Our target was the EH domain of mouse intersectin-2.

Target sequence: SRLKYRQKFNSLDKGMSGYLSGFQARNALLQSNLSQTQLATIWTLADIDGDGQLKAEEFILAMHLTDMAKAGQPLPLTLPPELVPPSFRG

Starting minibinder: SFLDLIAKVYGISPKVKRKIRKDVEEVDNTEDGFYFAMMIQEAKKFRMSVRKAVRMFRKALKKAGASKKEIKKFSRIGERVLKKIYASQ

The predicted pose of the binder on its target:
């Protein structure tokens, strides 16, 4: 599934910027049938830098969180350390 | 609902809930509600001022193609809600 989400990121990042805006990511997240509050929570959890954009690893995390929510798992308010991508660990 | 989200994120009292209810309900379940909920949570996560959070919200709405009228309306709502929340913290 990581490869699938990486390919999805690449298709959405038309300018090859390495980032997706909230608008670009929202369209991908809307396919989930989750509520607006769940989607916004997923975005906020994945936006580790607080720059209003998602890197590929952040987008992949967002898609995984979407799968968790679709399976009925509750979304946490803060990202658990085990879910932080290795590139963001200090 | 957005009220439930705000209560969970900021721990607001029933009094504050009543103060913001109508404003929050106006954005609830709208197409632009995603950006409102995003603003509320990002502001808490990154300790943003009301001004910074609303600026981020306006930029998101503009990029999403919202009209000038909608941007003005929802920005005003966002500002009022955050001010009332922050005053209660």
């Amino acid at each position: 599934s990581r490869l699938k989400y990486r390919q999805k990121f690449n298709s959405l990042d038309k300018g090859m910027s390495g980032y997706l805006s909230g608008f670009q990511a929202r369209n991908a997240l809307l396919q989930s049938n989750l509520s607006q509050t769940q989607l916004a929570t997923i975005w906020t959890l994945a936006d580790i830098d607080g720059d209003g954009q998602l890197k590929a690893e952040e987008f992949i995390l967002a898609m995984h969180l979407t799968d968790m929510a679709k399976a009925g798992q509750p979304l946490p308010l803060t990202l658990p350390p085990e879910l932080v991508p290795p590139s963001f660990r200090g | 609902s957005f009220l439930d989200l705000i209560a969970k994120v900021y721990g607001i009292s029933p009094k504050v809930k009543r103060k913001i209810r109508k404003d929050v309900e106006e954005v609830d379940n709208t197409e632009d509600g995603f950006y409102f909920a995003m603003m509320i949570q990002e502001a808490k996560k990154f300790r943003m001022s009301v001004r910074k959070a609303v600026r981020m919200f306006r930029k998101a709405l503009k990029k999403a193609g919202a009209s000038k009228k909608e941007i003005k309306k929802f920005s005003r709502i966002g500002e009022r809600v955050l001010k009332k929340i922050y005053a209660s913290q």

Nobody measured binding here: every structure and every effect came from a structure prediction model.

## Q41L/K63E

The Q41L/K63E variant was predicted to be a stronger binder than the starting design. On the binder's third helix, Q41 had hydrogen-bonded to target T41 and the backbone of A40, while resting against T41 and T44. Leucine gave up those bonds and packed against all three residues, whose methyl groups plausibly suited a nonpolar neighbour.

Binder position 63, on the fourth helix, only grazed target S21 and F23 with either side chain, and elsewhere binder Y35 picked up a contact with F23. The mutations arrived together, so we couldn't credit either alone. Both were carried forward.

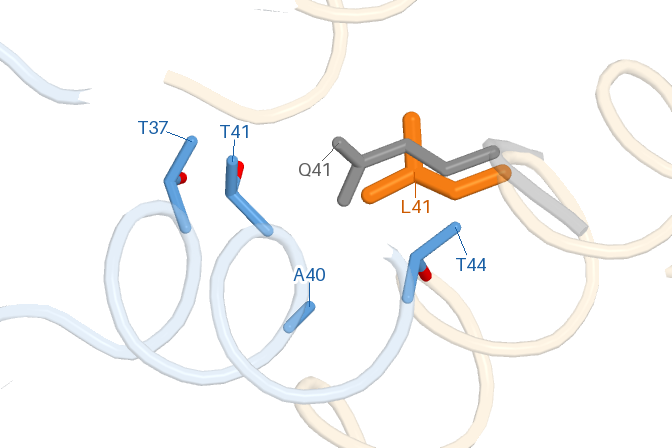
Q41L beside target T37, A40, T41 and T44, with the old side chain in gray, the new one in orange and the target's residues in blue. Here and below, any dashes link polar atoms that lie close in one sampled model; some don't hold up in repeat predictions, and the text doesn't count them.

## F2Y

After F2Y, the binder was predicted to hold on to the target far more loosely than the best design so far. F2, on the first helix, had lain against target Q36 and T37. With tyrosine there, the model couldn't place the binder reliably, leaving us no new contacts to read. Perhaps the added hydroxyl lacked room or a hydrogen-bonding partner. F2 stayed.

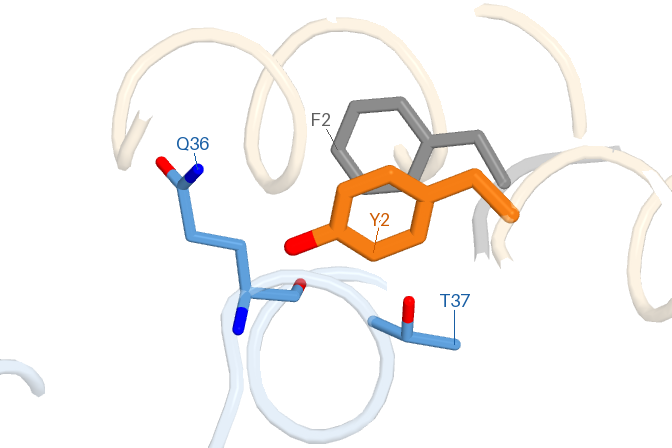
F2Y, laid onto the earlier design's pose, with target Q36 and T37.

## K8I

So here was the deal with the K8I variant: in the model, it bound the target about the same. K8, also on the first helix, had leaned on target L77, presumably through the hydrocarbon part of its side chain, and the shorter isoleucine hardly reached that residue. Meanwhile, binder E42 gained a contact with target T44, and binder Y35 lost its contact with target F23. A greasier side chain near a leucine brought no evident benefit, and K8 was kept.

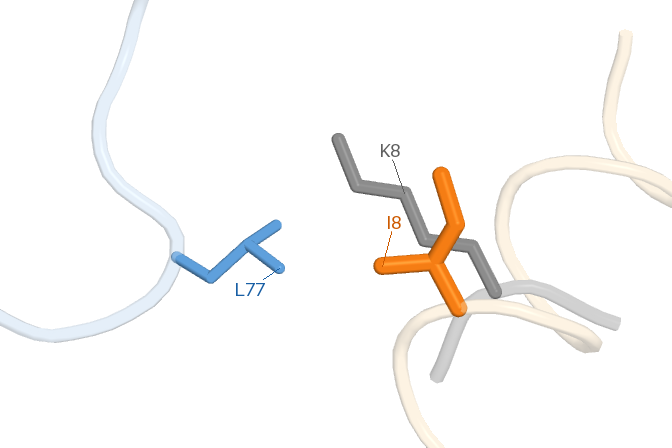
K8I next to target L77.

## A60N

When A60N was made, the binder's predicted affinity climbed. Neither alanine nor asparagine at this fourth-helix position kept up any contact with the target. What did appear was a hydrogen bond from binder E63, about one helical turn away, to target S21. Asparagine may have nudged that neighbour into place, though the contacts didn't show how. A60N joined Q41L/K63E in the best design so far.

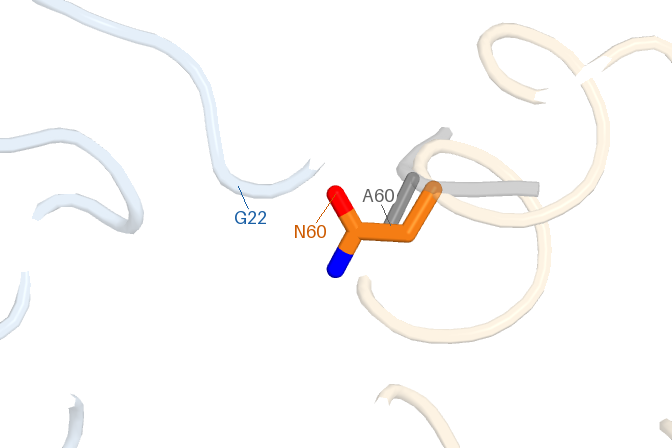
A60N, shown with target G22.

## A64F

After A64F, the computed affinity for the target was much lower. A64, on the fourth helix, had sat against target F23. The new phenylalanine still touched F23, but the hydrogen bond between binder E63 and target S21 was gone. Two aromatic rings can pair well when they have space. Here a likely reading was that a ring replacing a methyl group disturbed the fit of the helix. The alanine remained.

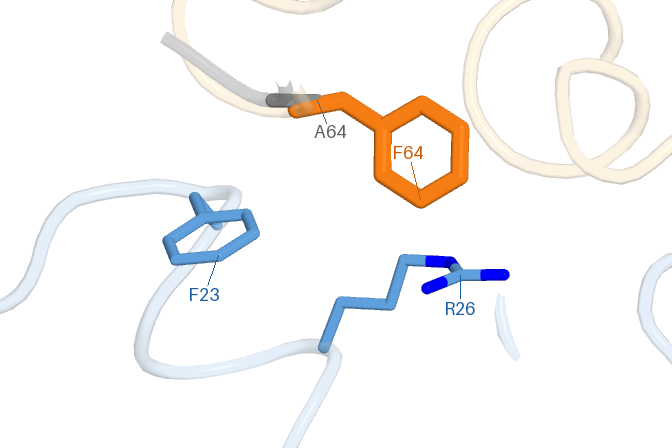
A64F with target F23 and R26.

## Y35Q/E63K

The Y35Q/E63K variant was set against the best design so far, and its predicted binding was far inferior. Y35, on the third helix, had packed against target F23 and R26, whereas glutamine only brushed those two and G22. Binder E63 had hydrogen-bonded to target S21 and rested on F23, whereas lysine made just glancing contact with S21, F23 and Q53.

So two holds on the same patch loosened at once, and we couldn't divide the cost between them. Neither mutation was kept.

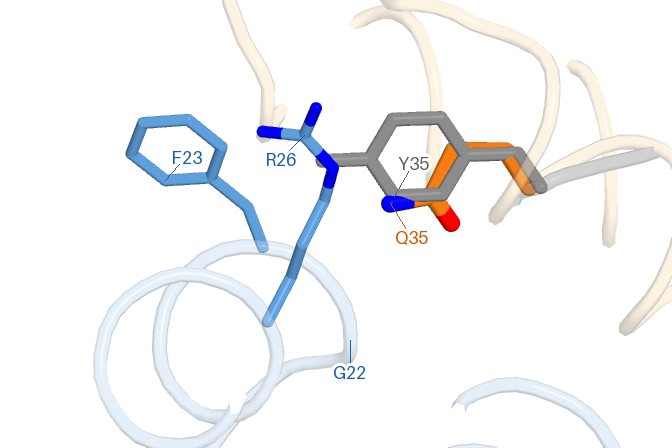
Y35Q with target G22, F23 and R26.

## E42S

The E42S variant was modelled as a weaker binder than the best design so far. E42, on the third helix, sat close to target D47, and you might have expected that removing one of two negative charges would help. But the glutamate also packed against D47, and the little serine managed only a faint touch on target T44. The lost packing may have outweighed any relief from repulsion. E42 stayed in place.

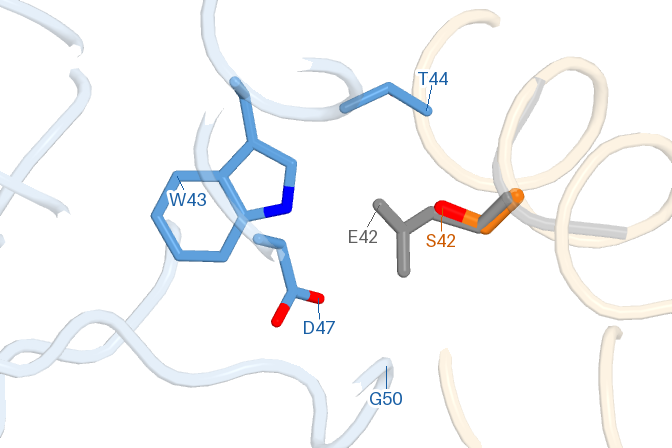
E42S with target W43, T44, D47 and G50.

## F46A

After F46A, the binder's predicted grip on the target was much looser than that of the best design so far. From the third helix, F46 had covered I48, D49 and G50 in a target loop. The alanine variant yielded no trustworthy arrangement of the complex. A flat ring can lie closely along a loop's backbone, especially at a glycine, and a methyl group probably couldn't span that surface. The phenylalanine was retained.

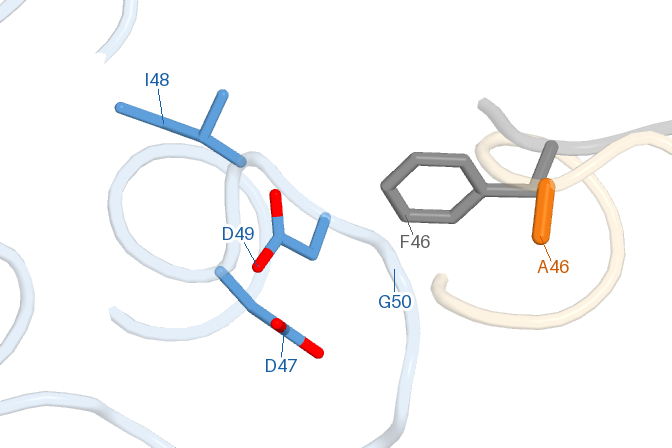
F46A with target D47, I48, D49 and G50.

## E31D

Here was the story with the E31D variant: it was predicted to bind about as well as the best design so far. E31, on the third helix, had made a backbone hydrogen bond to target R26, and aspartate made the same one. That seemed reasonable, since trimming a side chain by one carbon needn't disturb a backbone bond, and the negative charge was unchanged. The design kept E31.

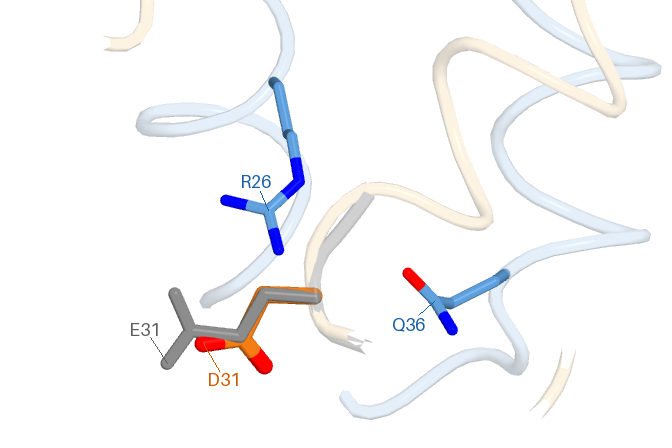
E31D with target R26 and Q36.

## Y35V

When Y35V was made, the modelled affinity fell sharply. Binder Y35 had been lying against target F23 and R26, and with valine the model no longer settled on a dependable binding position. This time position 35 changed alone, so we could pin the loss on it. An aromatic ring suits both a phenylalanine and the flat end of an arginine, and the lack of one could explain both this result and glutamine's feeble contacts earlier. Y35 stayed.

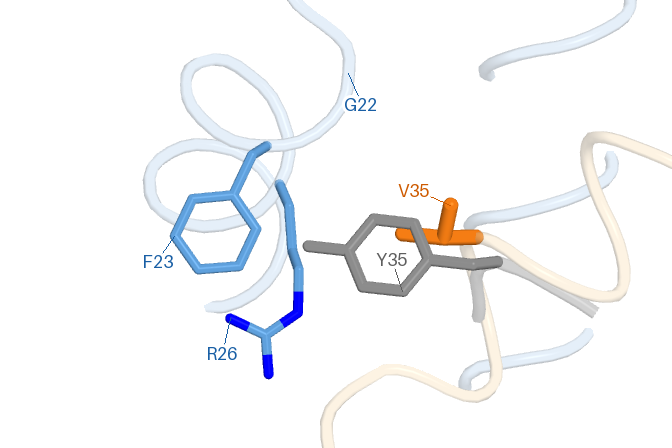
Y35V with target G22, F23 and R26.

## M48F

After M48F, the predicted affinity was essentially the same. M48 sat in a binder loop and only skimmed target G50, and phenylalanine did no more. Compare that with binder F46, just two residues away: an aromatic ring apparently counted only where it was positioned to lie against the target. The mutation wasn't carried forward.

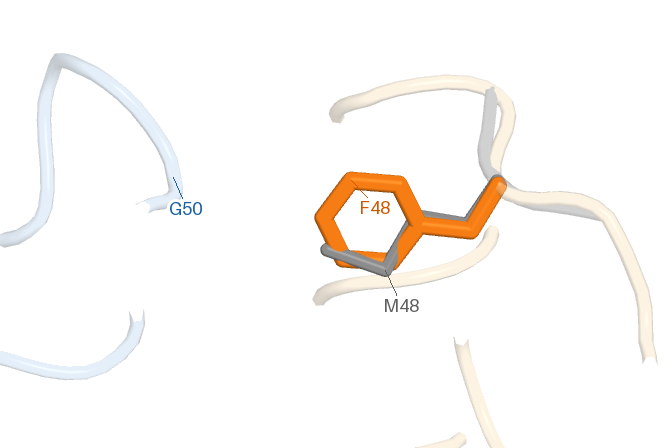
M48F near target G50.

## V9L

The V9L variant was compared with the best design so far, and their computed binding was hard to tell apart. V9, on the first helix, had been in marginal contact with target L77, and leucine found no consistent partner. Binder L5 also came away from target T37, and binder K8 from L77. Those losses made little difference, which suggested that neither contact bore much load. V9 was left as it was.

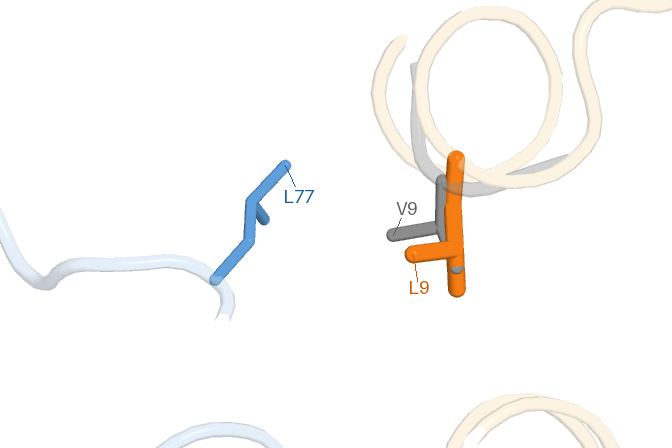
V9L with target L77.

## F34Q

The F34Q variant came out of the prediction as a far weaker binder than the best design so far. F34, on the third helix, had nestled among target R26, L39, A40 and W43, with a backbone hydrogen bond to Q36. With glutamine, the binder's placement became too uncertain to interpret. That largely nonpolar site was probably a poor home for a flexible amide, which would fill less of it and need hydrogen-bonding partners. F34 remained.

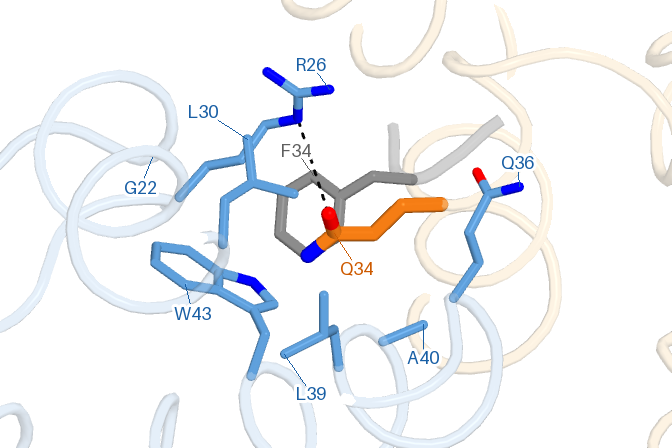
F34Q with target G22, R26, L30, Q36, L39, A40 and W43.

## D28M

After D28M, the binder was expected to hold the target more tightly than the best design so far. D28, on the second helix, had scarcely met target Q36, while methionine made a backbone hydrogen bond to it. A bond like that doesn't directly need a methionine side chain, so the effect may have been indirect: shedding the charge or shifting the local shape could have let the chains draw closer. D28M was carried forward.

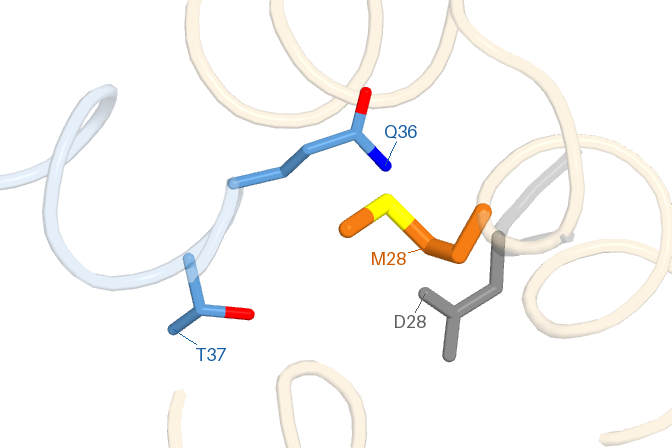
D28M with target Q36 and T37.

## K45E

And the deal with the K45E variant was this: in the model, it bound the target much worse. K45, on the third helix, had hydrogen-bonded to the backbone of target T44 and D47. Glutamate kept the packing against T44 but lost both bonds. Elsewhere, binder Y35 and A64 lost their packing with target F23, as did binder E42 with D47.

Lysine can donate hydrogen bonds to backbone carbonyls, and a charged glutamate cannot. Adding negative charge near target D47 probably made matters worse. K45 was kept.

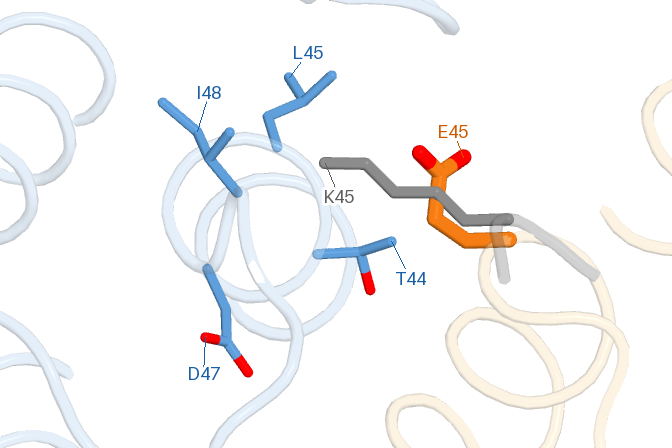
K45E with target T44, L45, D47 and I48.

## K8E

When K8E was made, the binder's predicted affinity was roughly preserved. Glutamate rested against target L77 just as lysine had. The same charge reversal that was so costly at position 45 hardly registered on the first helix, presumably because this contact didn't depend on charge. Together with K8I, that pointed to a tolerant position. K8 stayed.

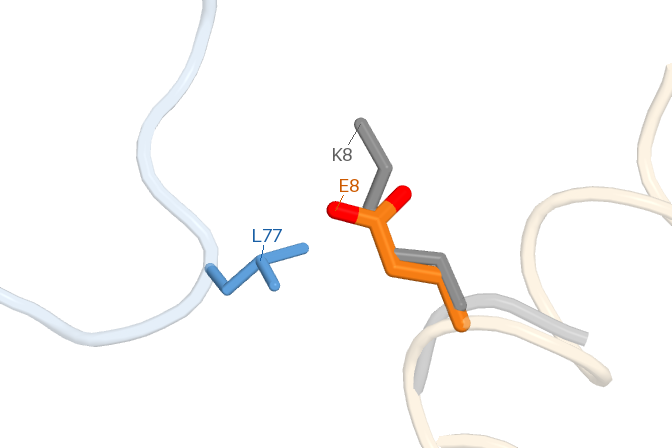
K8E next to target L77.

## What the predictions favored

The best design overall carried D28M/Q41L/A60N/K63E. It was predicted to bind far better than the starting design, and its interface was modelled with confidence.

Final sequence: SFLDLIAKVYGISPKVKRKIRKDVEEVMNTEDGFYFAMMILEAKKFRMSVRKAVRMFRKNLKEAGASKKEIKKFSRIGERVLKKIYASQ

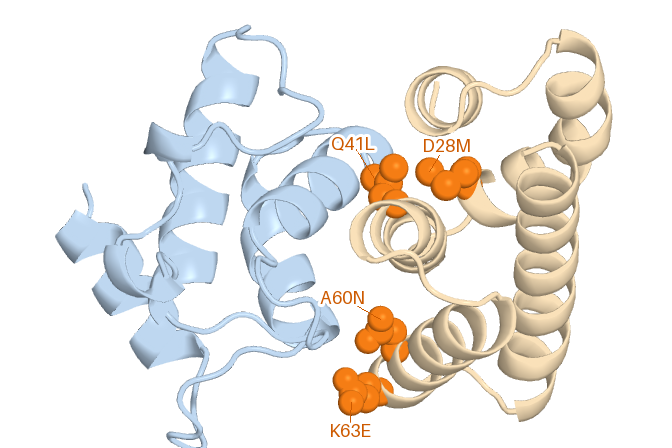
The whole final complex, with the target in pale blue, the binder in pale orange and the side chains that differ from the start as orange spheres.

So what did this target want? Above all, the predictions favored aromatic side chains on the binder's third helix: F34 among target R26, L39, A40 and W43, Y35 against F23 and R26, and F46 across the loop from I48 to G50. On the same helix, they favored lysine at 45 to bond with the target backbone, and glutamate over serine at 42, despite the nearby target D47. Leucine at 41 appeared to suit target A40, T41 and T44, although it was introduced only alongside K63E.

Around that core, the model preferred a binder with phenylalanine at 2, a small alanine at 64, methionine at 28 and asparagine at 60, the last two perhaps acting indirectly. With N60 present, glutamate at 63 could bond to target S21, though that bond wasn't among the final design's contacts. Binder positions 8, 9, 31 and 48 accepted the substitutions tried without benefiting.

What the predictions argued against was swapping the central aromatics for smaller or polar side chains, reversing the charge at binder position 45, adding bulk at 64, or putting a hydroxyl on the ring at 2.